Mutations in a nanobody directed against a rubrerythrin domain protein

The target is a rubrerythrin diiron-binding domain-containing protein from Eubacteriales.

Target sequence: MDNKKGLVITNRDRVLRAWQNSTELVRDYQAYAHEIDDKELASLFAQYAEDEAFHASKLLELLL

Starting nanobody, numbered sequentially along the chain: QVQLVESGGGLVQAGGSLRLSCAASGFTLSTYHPAWFRRAPGKEREFVAAIEVSGDLTFYTDSVKGRFTISRDHAKNTVSLQMNSLRPEDTAVYYCATFNSRRQTVYWGQGTRVTVSA

Folding the sequences together gives this model.
Amino acid sequence: MDNKKGLVITNRDRVLRAWQNSTELVRDYQAYAHEIDDKELASLFAQYAEDEAFHASKLLELLL
Amino acid sequence: QVQLVESGGGLVQAGGSLRLSCAASGFTLSTYHPAWFRRAPGKEREFVAAIEVSGDLTFYTDSVKGRFTISRDHAKNTVSLQMNSLRPEDTAVYYCATFNSRRQTVYWGQGTRVTVSA
Repeated sequence: MDNKKGLVITNRDRVLRAWQNSTELVRDYQAYAHEIDDKELASLFAQYAEDEAFHASKLLELLL
Repeated sequence: QVQLVESGGGLVQAGGSLRLSCAASGFTLSTYHPAWFRRAPGKEREFVAAIEVSGDLTFYTDSVKGRFTISRDHAKNTVSLQMNSLRPEDTAVYYCATFNSRRQTVYWGQGTRVTVSA
């Protein structure tokens, strides 16, 4: 008999955590792309922000 | 009583514009992440656009980037989707949805139909 119901991690919990992490990364990468003087590096973070926004949008689809 | 009500759908020629609106009642949108989804005839529902509210980050599916703009109005408790340069493949029923990650609460609207004629 297992009475640890509050310790069960669901797939929805994993998707929620992944979505939260992805949105944090989008926010960080956009900030880096805006702040960095090096144009090539700023462009890389701008591209990474778009890639991560795609991941966040797909994860959000699973939460809705 | 919680409700999301979409409006602004209709028939429009390709290249035209429409503005969809989603009015929330029974709850305040400020802590919810609003999104638009659409369902084309014979297809599954697909993601269109969303706002992550803490940083006002916007997300778009690739096929609508540069043409659609999601926005919200806190005073009116609404979220909108401005749709420009419409194409026949944008024809769908458009649904408003909201998500609160802390409460894990999802609300859906009933949809508004958009038809884009060639």

All structures and outcomes described here are computed predictions, plausible but untested by experiment.

1. With threonine in place of Ser101 and tyrosine in place of Arg102, both in the nanobody's CDR3, the modelled interface is essentially unchanged in quality. Thr101 rests on target Leu16, which serine only grazes, while neither residue at 102 makes a lasting contact. Binder Lys65 gains target Glu50, but Phe99 loses target Trp19. The starting design remains the template, the best design so far.

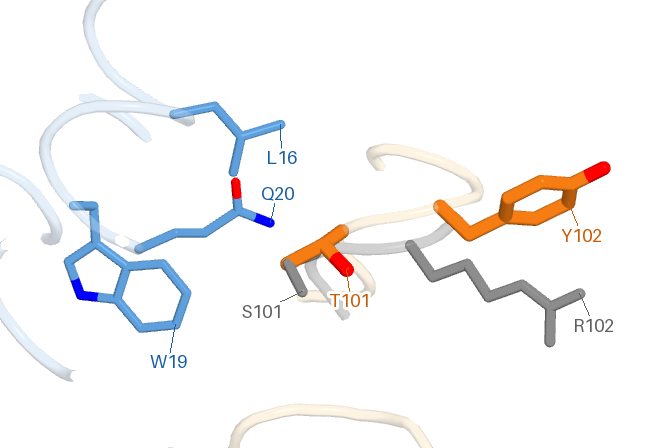
Threonine in place of Ser101 and tyrosine in place of Arg102, with old side chains gray, new ones orange, and target Leu16, Trp19 and Gln20 blue. Throughout, dashed lines are the polar contacts of just the one model drawn; the text counts only contacts that most of the models share.

2. Threonine in place of Ser101 with asparagine in place of Val106, also in CDR3, is expected to make little difference. Asn106 keeps the contact with target Leu64 and hydrogen-bonds to the backbone of target Leu63. Thr101 meets target Leu16 and Trp19, but binder Phe99 again loses that tryptophan, perhaps offsetting the gains. The template stands.

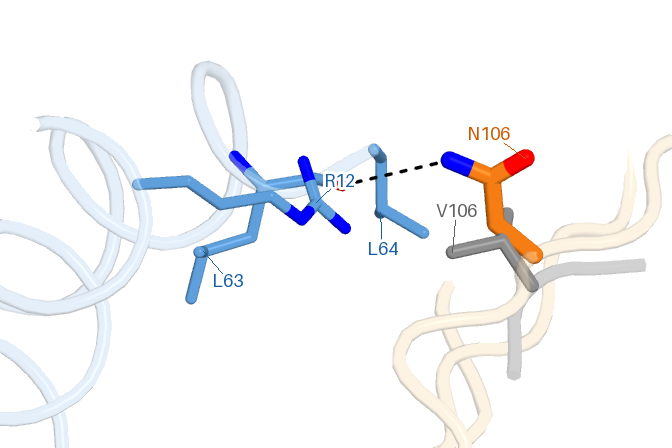
Asparagine in place of Val106, with target Arg12, Leu63 and Leu64.

3. Proline in place of Phe99 and tryptophan in place of Val106 are expected to hurt greatly. In the template, Phe99 of CDR3 covers target Leu16, Trp19, Leu63 and Leu64, and Val106 shares the last of these. The mutant cannot be placed reliably. Proline may distort the loop, or tryptophan may crowd it.

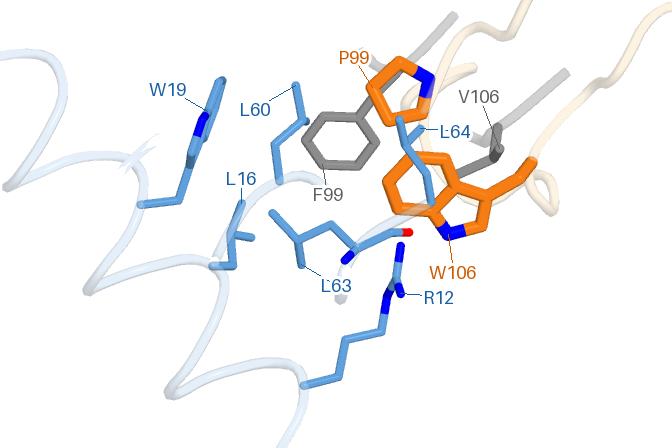
Proline in place of Phe99 and tryptophan in place of Val106, overlaid on the earlier pose, with target Arg12, Leu16, Trp19, Leu60, Leu63 and Leu64.

4. With leucine in place of Phe99, the modelled interface improves. Leucine retains only target Leu63 among the ring's partners, while binder Ser101 settles against target Leu16. A smaller hydrophobic side chain may let the loop sit more comfortably, although the contacts alone do not explain the gain. This mutant becomes the template.

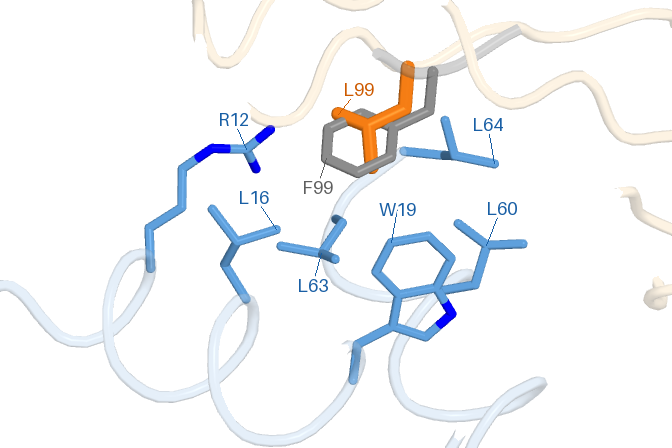
Leucine in place of Phe99, with target Arg12, Leu16, Trp19, Leu60, Leu63 and Leu64.

5. Isoleucine in place of His33, in CDR1, together with glutamate in place of Ser101 is expected to hurt. Position 33 loses target Trp19, and Glu101 only brushes target Leu16. The nanobody shifts: among other changes, its Phe47 leaves target Ser57 for Leu60 and Leu64, and its Phe37 loses target Glu61.

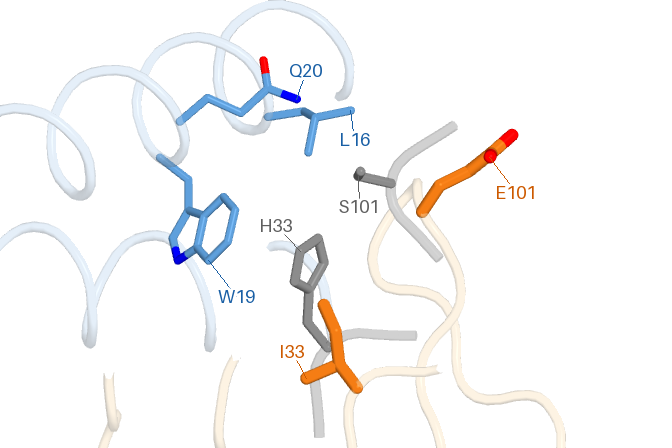
Isoleucine in place of His33 and glutamate in place of Ser101, with target Leu16, Trp19 and Gln20.

6. With glycine in place of Ser30 and valine in place of His33, both in CDR1, the modelled interface deteriorates sharply. No dependable binding arrangement emerges. Ser30 has no stable contact to lose, so suspicion falls on removing the histidine from target Trp19, though the mutations are not separated.

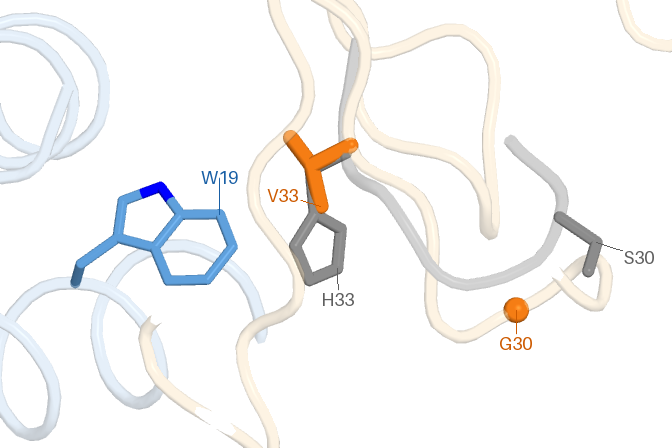
Glycine in place of Ser30 and valine in place of His33, with target Trp19.

7. Isoleucine in place of His33, now with glycine in place of Asp56 in CDR2, is expected to hurt severely. The nanobody's placement becomes uncertain. Of the two original residues, only His33 steadily engages the target in this template.

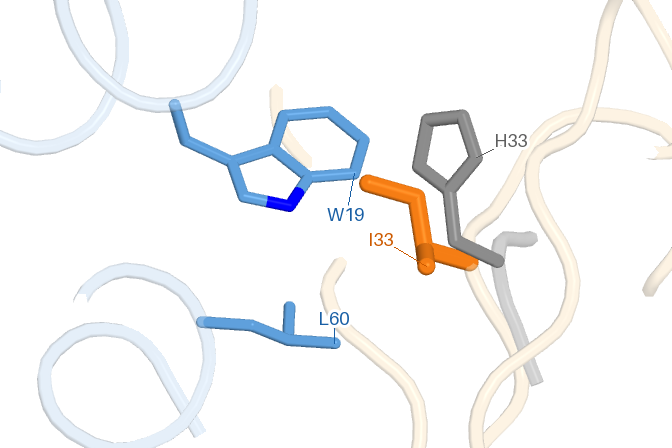
Isoleucine in place of His33, with target Trp19 and Leu60.

8. With isoleucine in place of His33 alone, the modelled interface deteriorates greatly. This mutation is thus enough to lose a credible pose, perhaps because a branched, wholly nonpolar side chain substitutes poorly for the polar ring beside target Trp19. The milder result of mutant 5 suggests that Glu101 partly compensates.

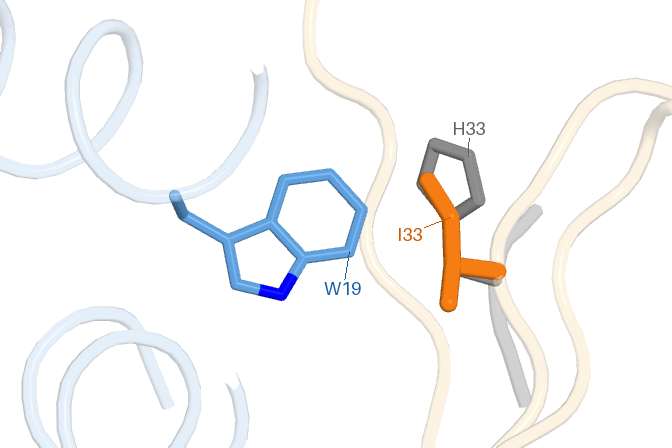
Isoleucine in place of His33, with target Trp19.

9. Aspartate in place of Thr98, in CDR3, is expected to hurt badly. Threonine scarcely reaches target Leu64, yet the mutant has no well-defined pose. Direct contacts do not account for this; the charge may disturb the base of the loop.

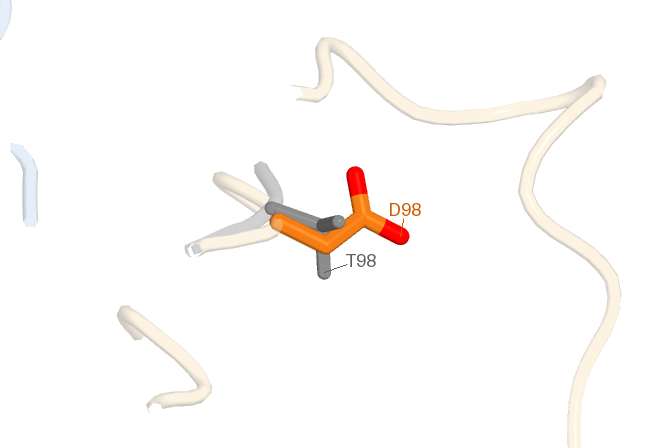
Aspartate in place of Thr98, overlaid on the earlier pose, with no target residue near enough to draw.

10. With lysine in place of Phe59, in CDR2, the modelled interface deteriorates severely. The ring lies against target Ala56 and Ser57, small residues that offer a shallow helical surface. A flexible, charged chain probably covers this poorly, and the mutant cannot be positioned with confidence.

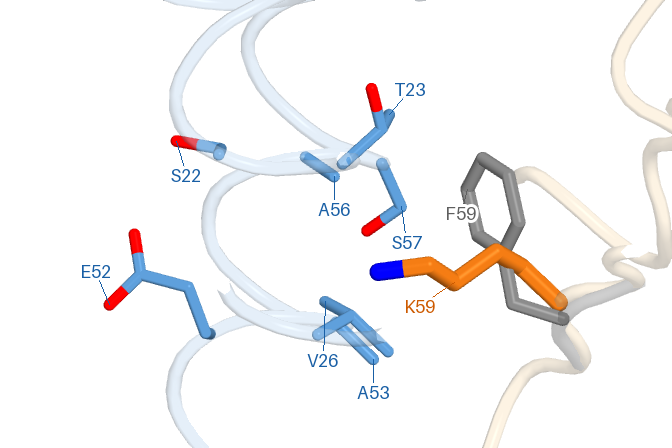
Lysine in place of Phe59, overlaid on the earlier pose, with target Ser22, Thr23, Val26, Glu52, Ala53, Ala56 and Ser57.

11. Alanine in place of Pro34, in CDR1, and glutamate in place of Ser101 are expected to help. Glu101 keeps target Leu16 and is long enough to hydrogen-bond to target Gln20, while position 34 stays out of steady contact. Elsewhere, binder Ser54 gains a hydrogen bond to target Arg27, binder Asp62 no longer sits near the like charge of target Glu50, and binder Glu52 loses target Thr23. Either mutation may contribute, and both enter the template.

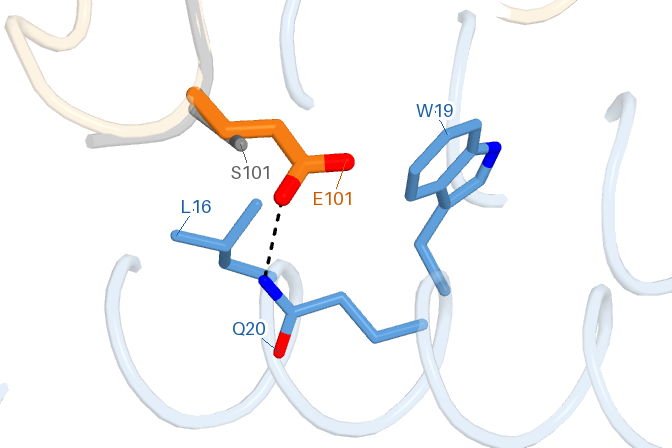
Glutamate in place of Ser101, with target Leu16, Trp19 and Gln20.

12. With tryptophan in place of Leu99 and aspartate in place of Glu101, the modelled interface deteriorates sharply. Trp99 touches target Trp19, Leu60 and Leu64 as well as Leu63, but binder Ala97 loses target Leu64. The shorter Asp101 keeps the bond to target Gln20 but gives up Leu16, and binder Ser54 releases target Arg27. Bulk at 99 may gain contacts at its neighbours' expense.

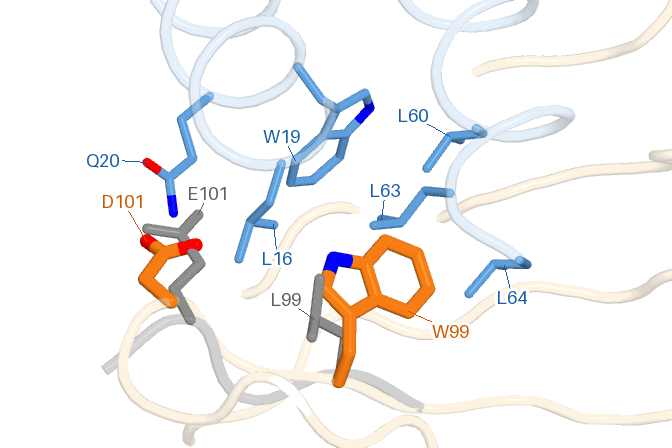
Tryptophan in place of Leu99 and aspartate in place of Glu101, with the old binder overlaid on the new pose beside target Leu16, Trp19, Gln20, Leu60, Leu63 and Leu64.

13. Threonine in place of Arg103, in CDR3, is expected to help. Neither residue holds a contact with the target, so the reason is unclear and may lie in loop conformation or charge. The mutation is carried forward.

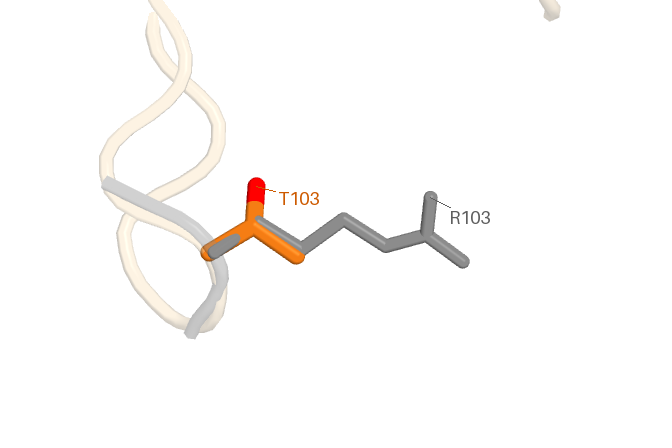
Threonine in place of Arg103, with no target residue near enough to draw.

14. Lysine in place of Leu99 is expected to hurt greatly. Leucine rests on target Leu63, whereas the mutant finds no convincing pose, probably because a charge is costly to bury in this leucine-rich patch.

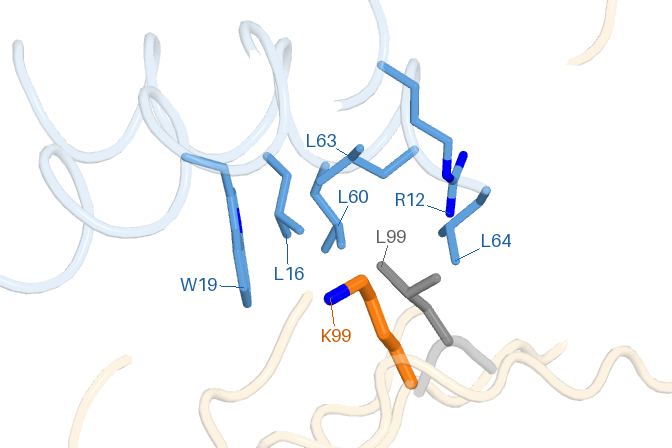
Lysine in place of Leu99, with target Arg12, Leu16, Trp19, Leu60, Leu63 and Leu64.

15. With glycine in place of Ser30 and threonine in place of His33, the modelled interface improves. His33 packs against and hydrogen-bonds to target Trp19; Thr33 instead meets target Leu60, and binder Glu101 moves its packing from target Gln20 to Trp19. Binder Gln104 gains a backbone hydrogen bond to target Arg12, while position 30 remains unengaged. Threonine's hydroxyl may explain the contrast with valine in mutant 6, but the template has also changed since then. Both mutations are kept.

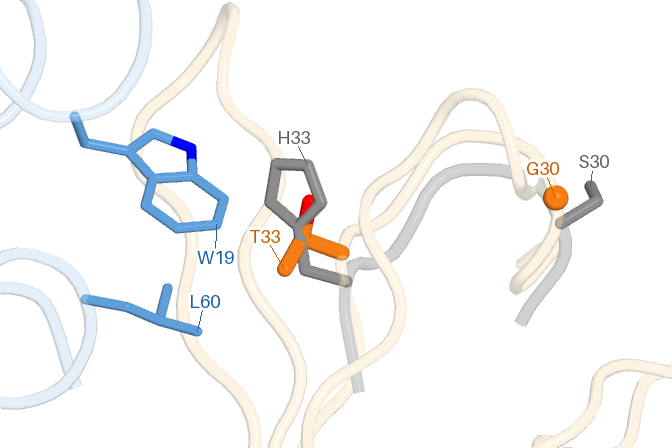
Glycine in place of Ser30 and threonine in place of His33, with target Trp19 and Leu60.

16. Phenylalanine in place of Thr33 and valine in place of Gln104, the latter in CDR3, are expected to hurt severely. Phe33 touches target Trp19 as well as Leu60, but valine loses glutamine's hydrogen bonds to target Arg12 and Asp13 and only skims Arg12 and Leu16. Binder Phe59, Ala97 and Glu101 also give up some packing. Crowding and lost polar bonds could both contribute.

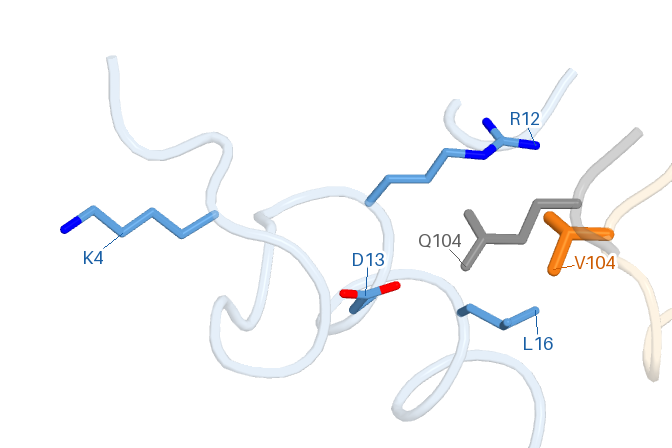
Valine in place of Gln104, with target Lys4, Arg12, Asp13 and Leu16.

17. With serine in place of Glu52, in CDR2, and arginine in place of Glu101, the modelled interface deteriorates greatly. In the template, Glu52 forms a salt bridge with target Arg27, and Glu101 hydrogen-bonds to target Trp19 and Gln20. Serine lacks the charge and arginine's side chain cannot act as an acceptor, which may explain why no reliable pose remains.

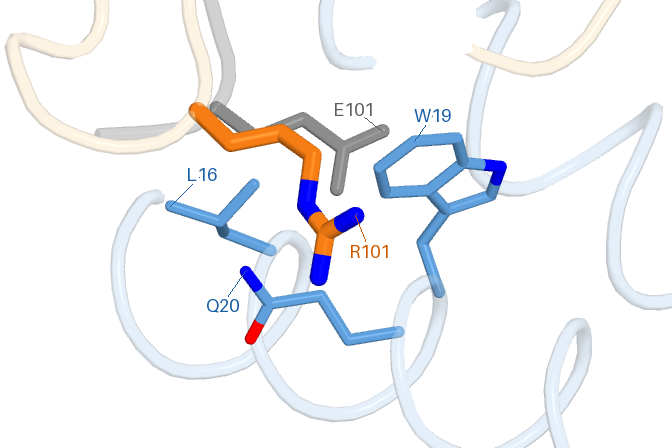
Arginine in place of Glu101, with target Leu16, Trp19 and Gln20.

18. Tryptophan in place of both Leu99 and Glu101 is expected to hurt badly. The complex becomes ill-defined. Two large rings probably overfill the space where leucine meets target Leu63 and glutamate bonds to target Trp19 and Gln20.

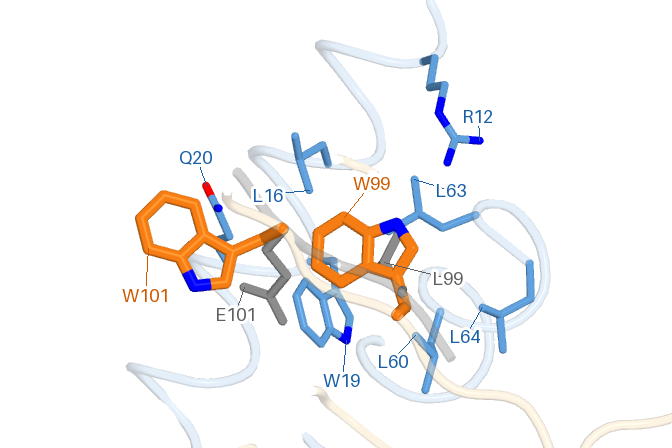
Tryptophan in place of Leu99 and Glu101, with target Arg12, Leu16, Trp19, Gln20, Leu60, Leu63 and Leu64.

19. With glutamine in place of Glu52 and phenylalanine in place of Asp56, the modelled interface deteriorates. Both acids form salt bridges with target Arg27 in this template. Gln52 hydrogen-bonds to target Thr23 but leaves Trp19, Phe56 finds no steady partner, and binder Asp62 approaches the like-charged target Glu50. Lost charge pairing is a likely cause.

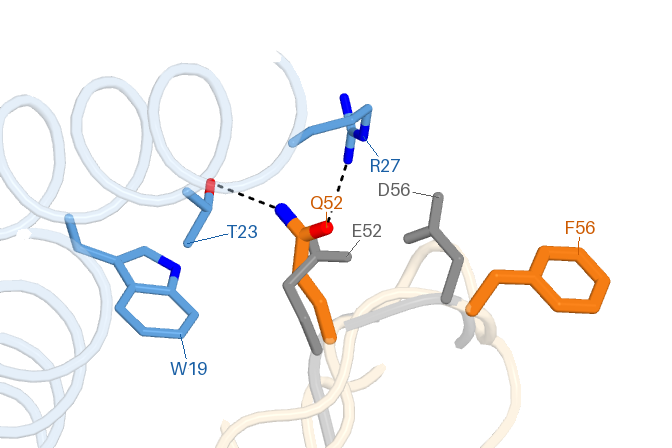
Glutamine in place of Glu52 and phenylalanine in place of Asp56, with target Trp19, Thr23 and Arg27.

The best design is mutant 15, which carries Gly30, Thr33, Ala34, Leu99, Glu101 and Thr103. It is predicted to be far better than the starting nanobody, and its interface is modelled with moderate confidence.

Final sequence: QVQLVESGGGLVQAGGSLRLSCAASGFTLGTYTAAWFRRAPGKEREFVAAIEVSGDLTFYTDSVKGRFTISRDHAKNTVSLQMNSLRPEDTAVYYCATLNERTQTVYWGQGTRVTVSA

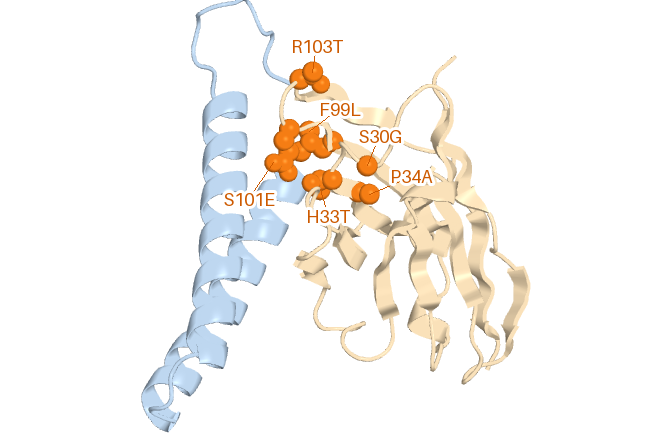
The final complex, with the target pale blue, the binder pale orange and side chains that differ from the start as orange spheres.

Against this target, the predictions favor closely fitted hydrophobic contacts bordered by polar ones. Binder Phe37, Ala97, Val106 and Trp108 gather around target Leu64, Phe47 lies on target Ser57 and Glu61, and the aromatic Phe59 covers target Trp19, Ala53 and Ala56. Leucine is the preferred residue of those tried at 99, beside target Leu63, and the small, polar Thr33 fits beside target Leu60. At the border, the predictions favor acids at 52 and 56 facing target Arg27, glutamate at 101 for target Trp19 and Gln20, and glutamine at 104 for target Arg12 and Asp13, although these preferences rest on paired mutations. Binder Ser54 adds a hydrogen bond to target Arg27, and Lys65 a salt bridge with target Glu50.

The predictions disfavor lysine at 59 or 99, aspartate at 98 and isoleucine at 33. Less directly, they argue against valine or phenylalanine at 33, proline or tryptophan at 99, and aspartate, arginine or tryptophan at 101. Bulky side chains that touch more of this target do not necessarily give a better modelled interface.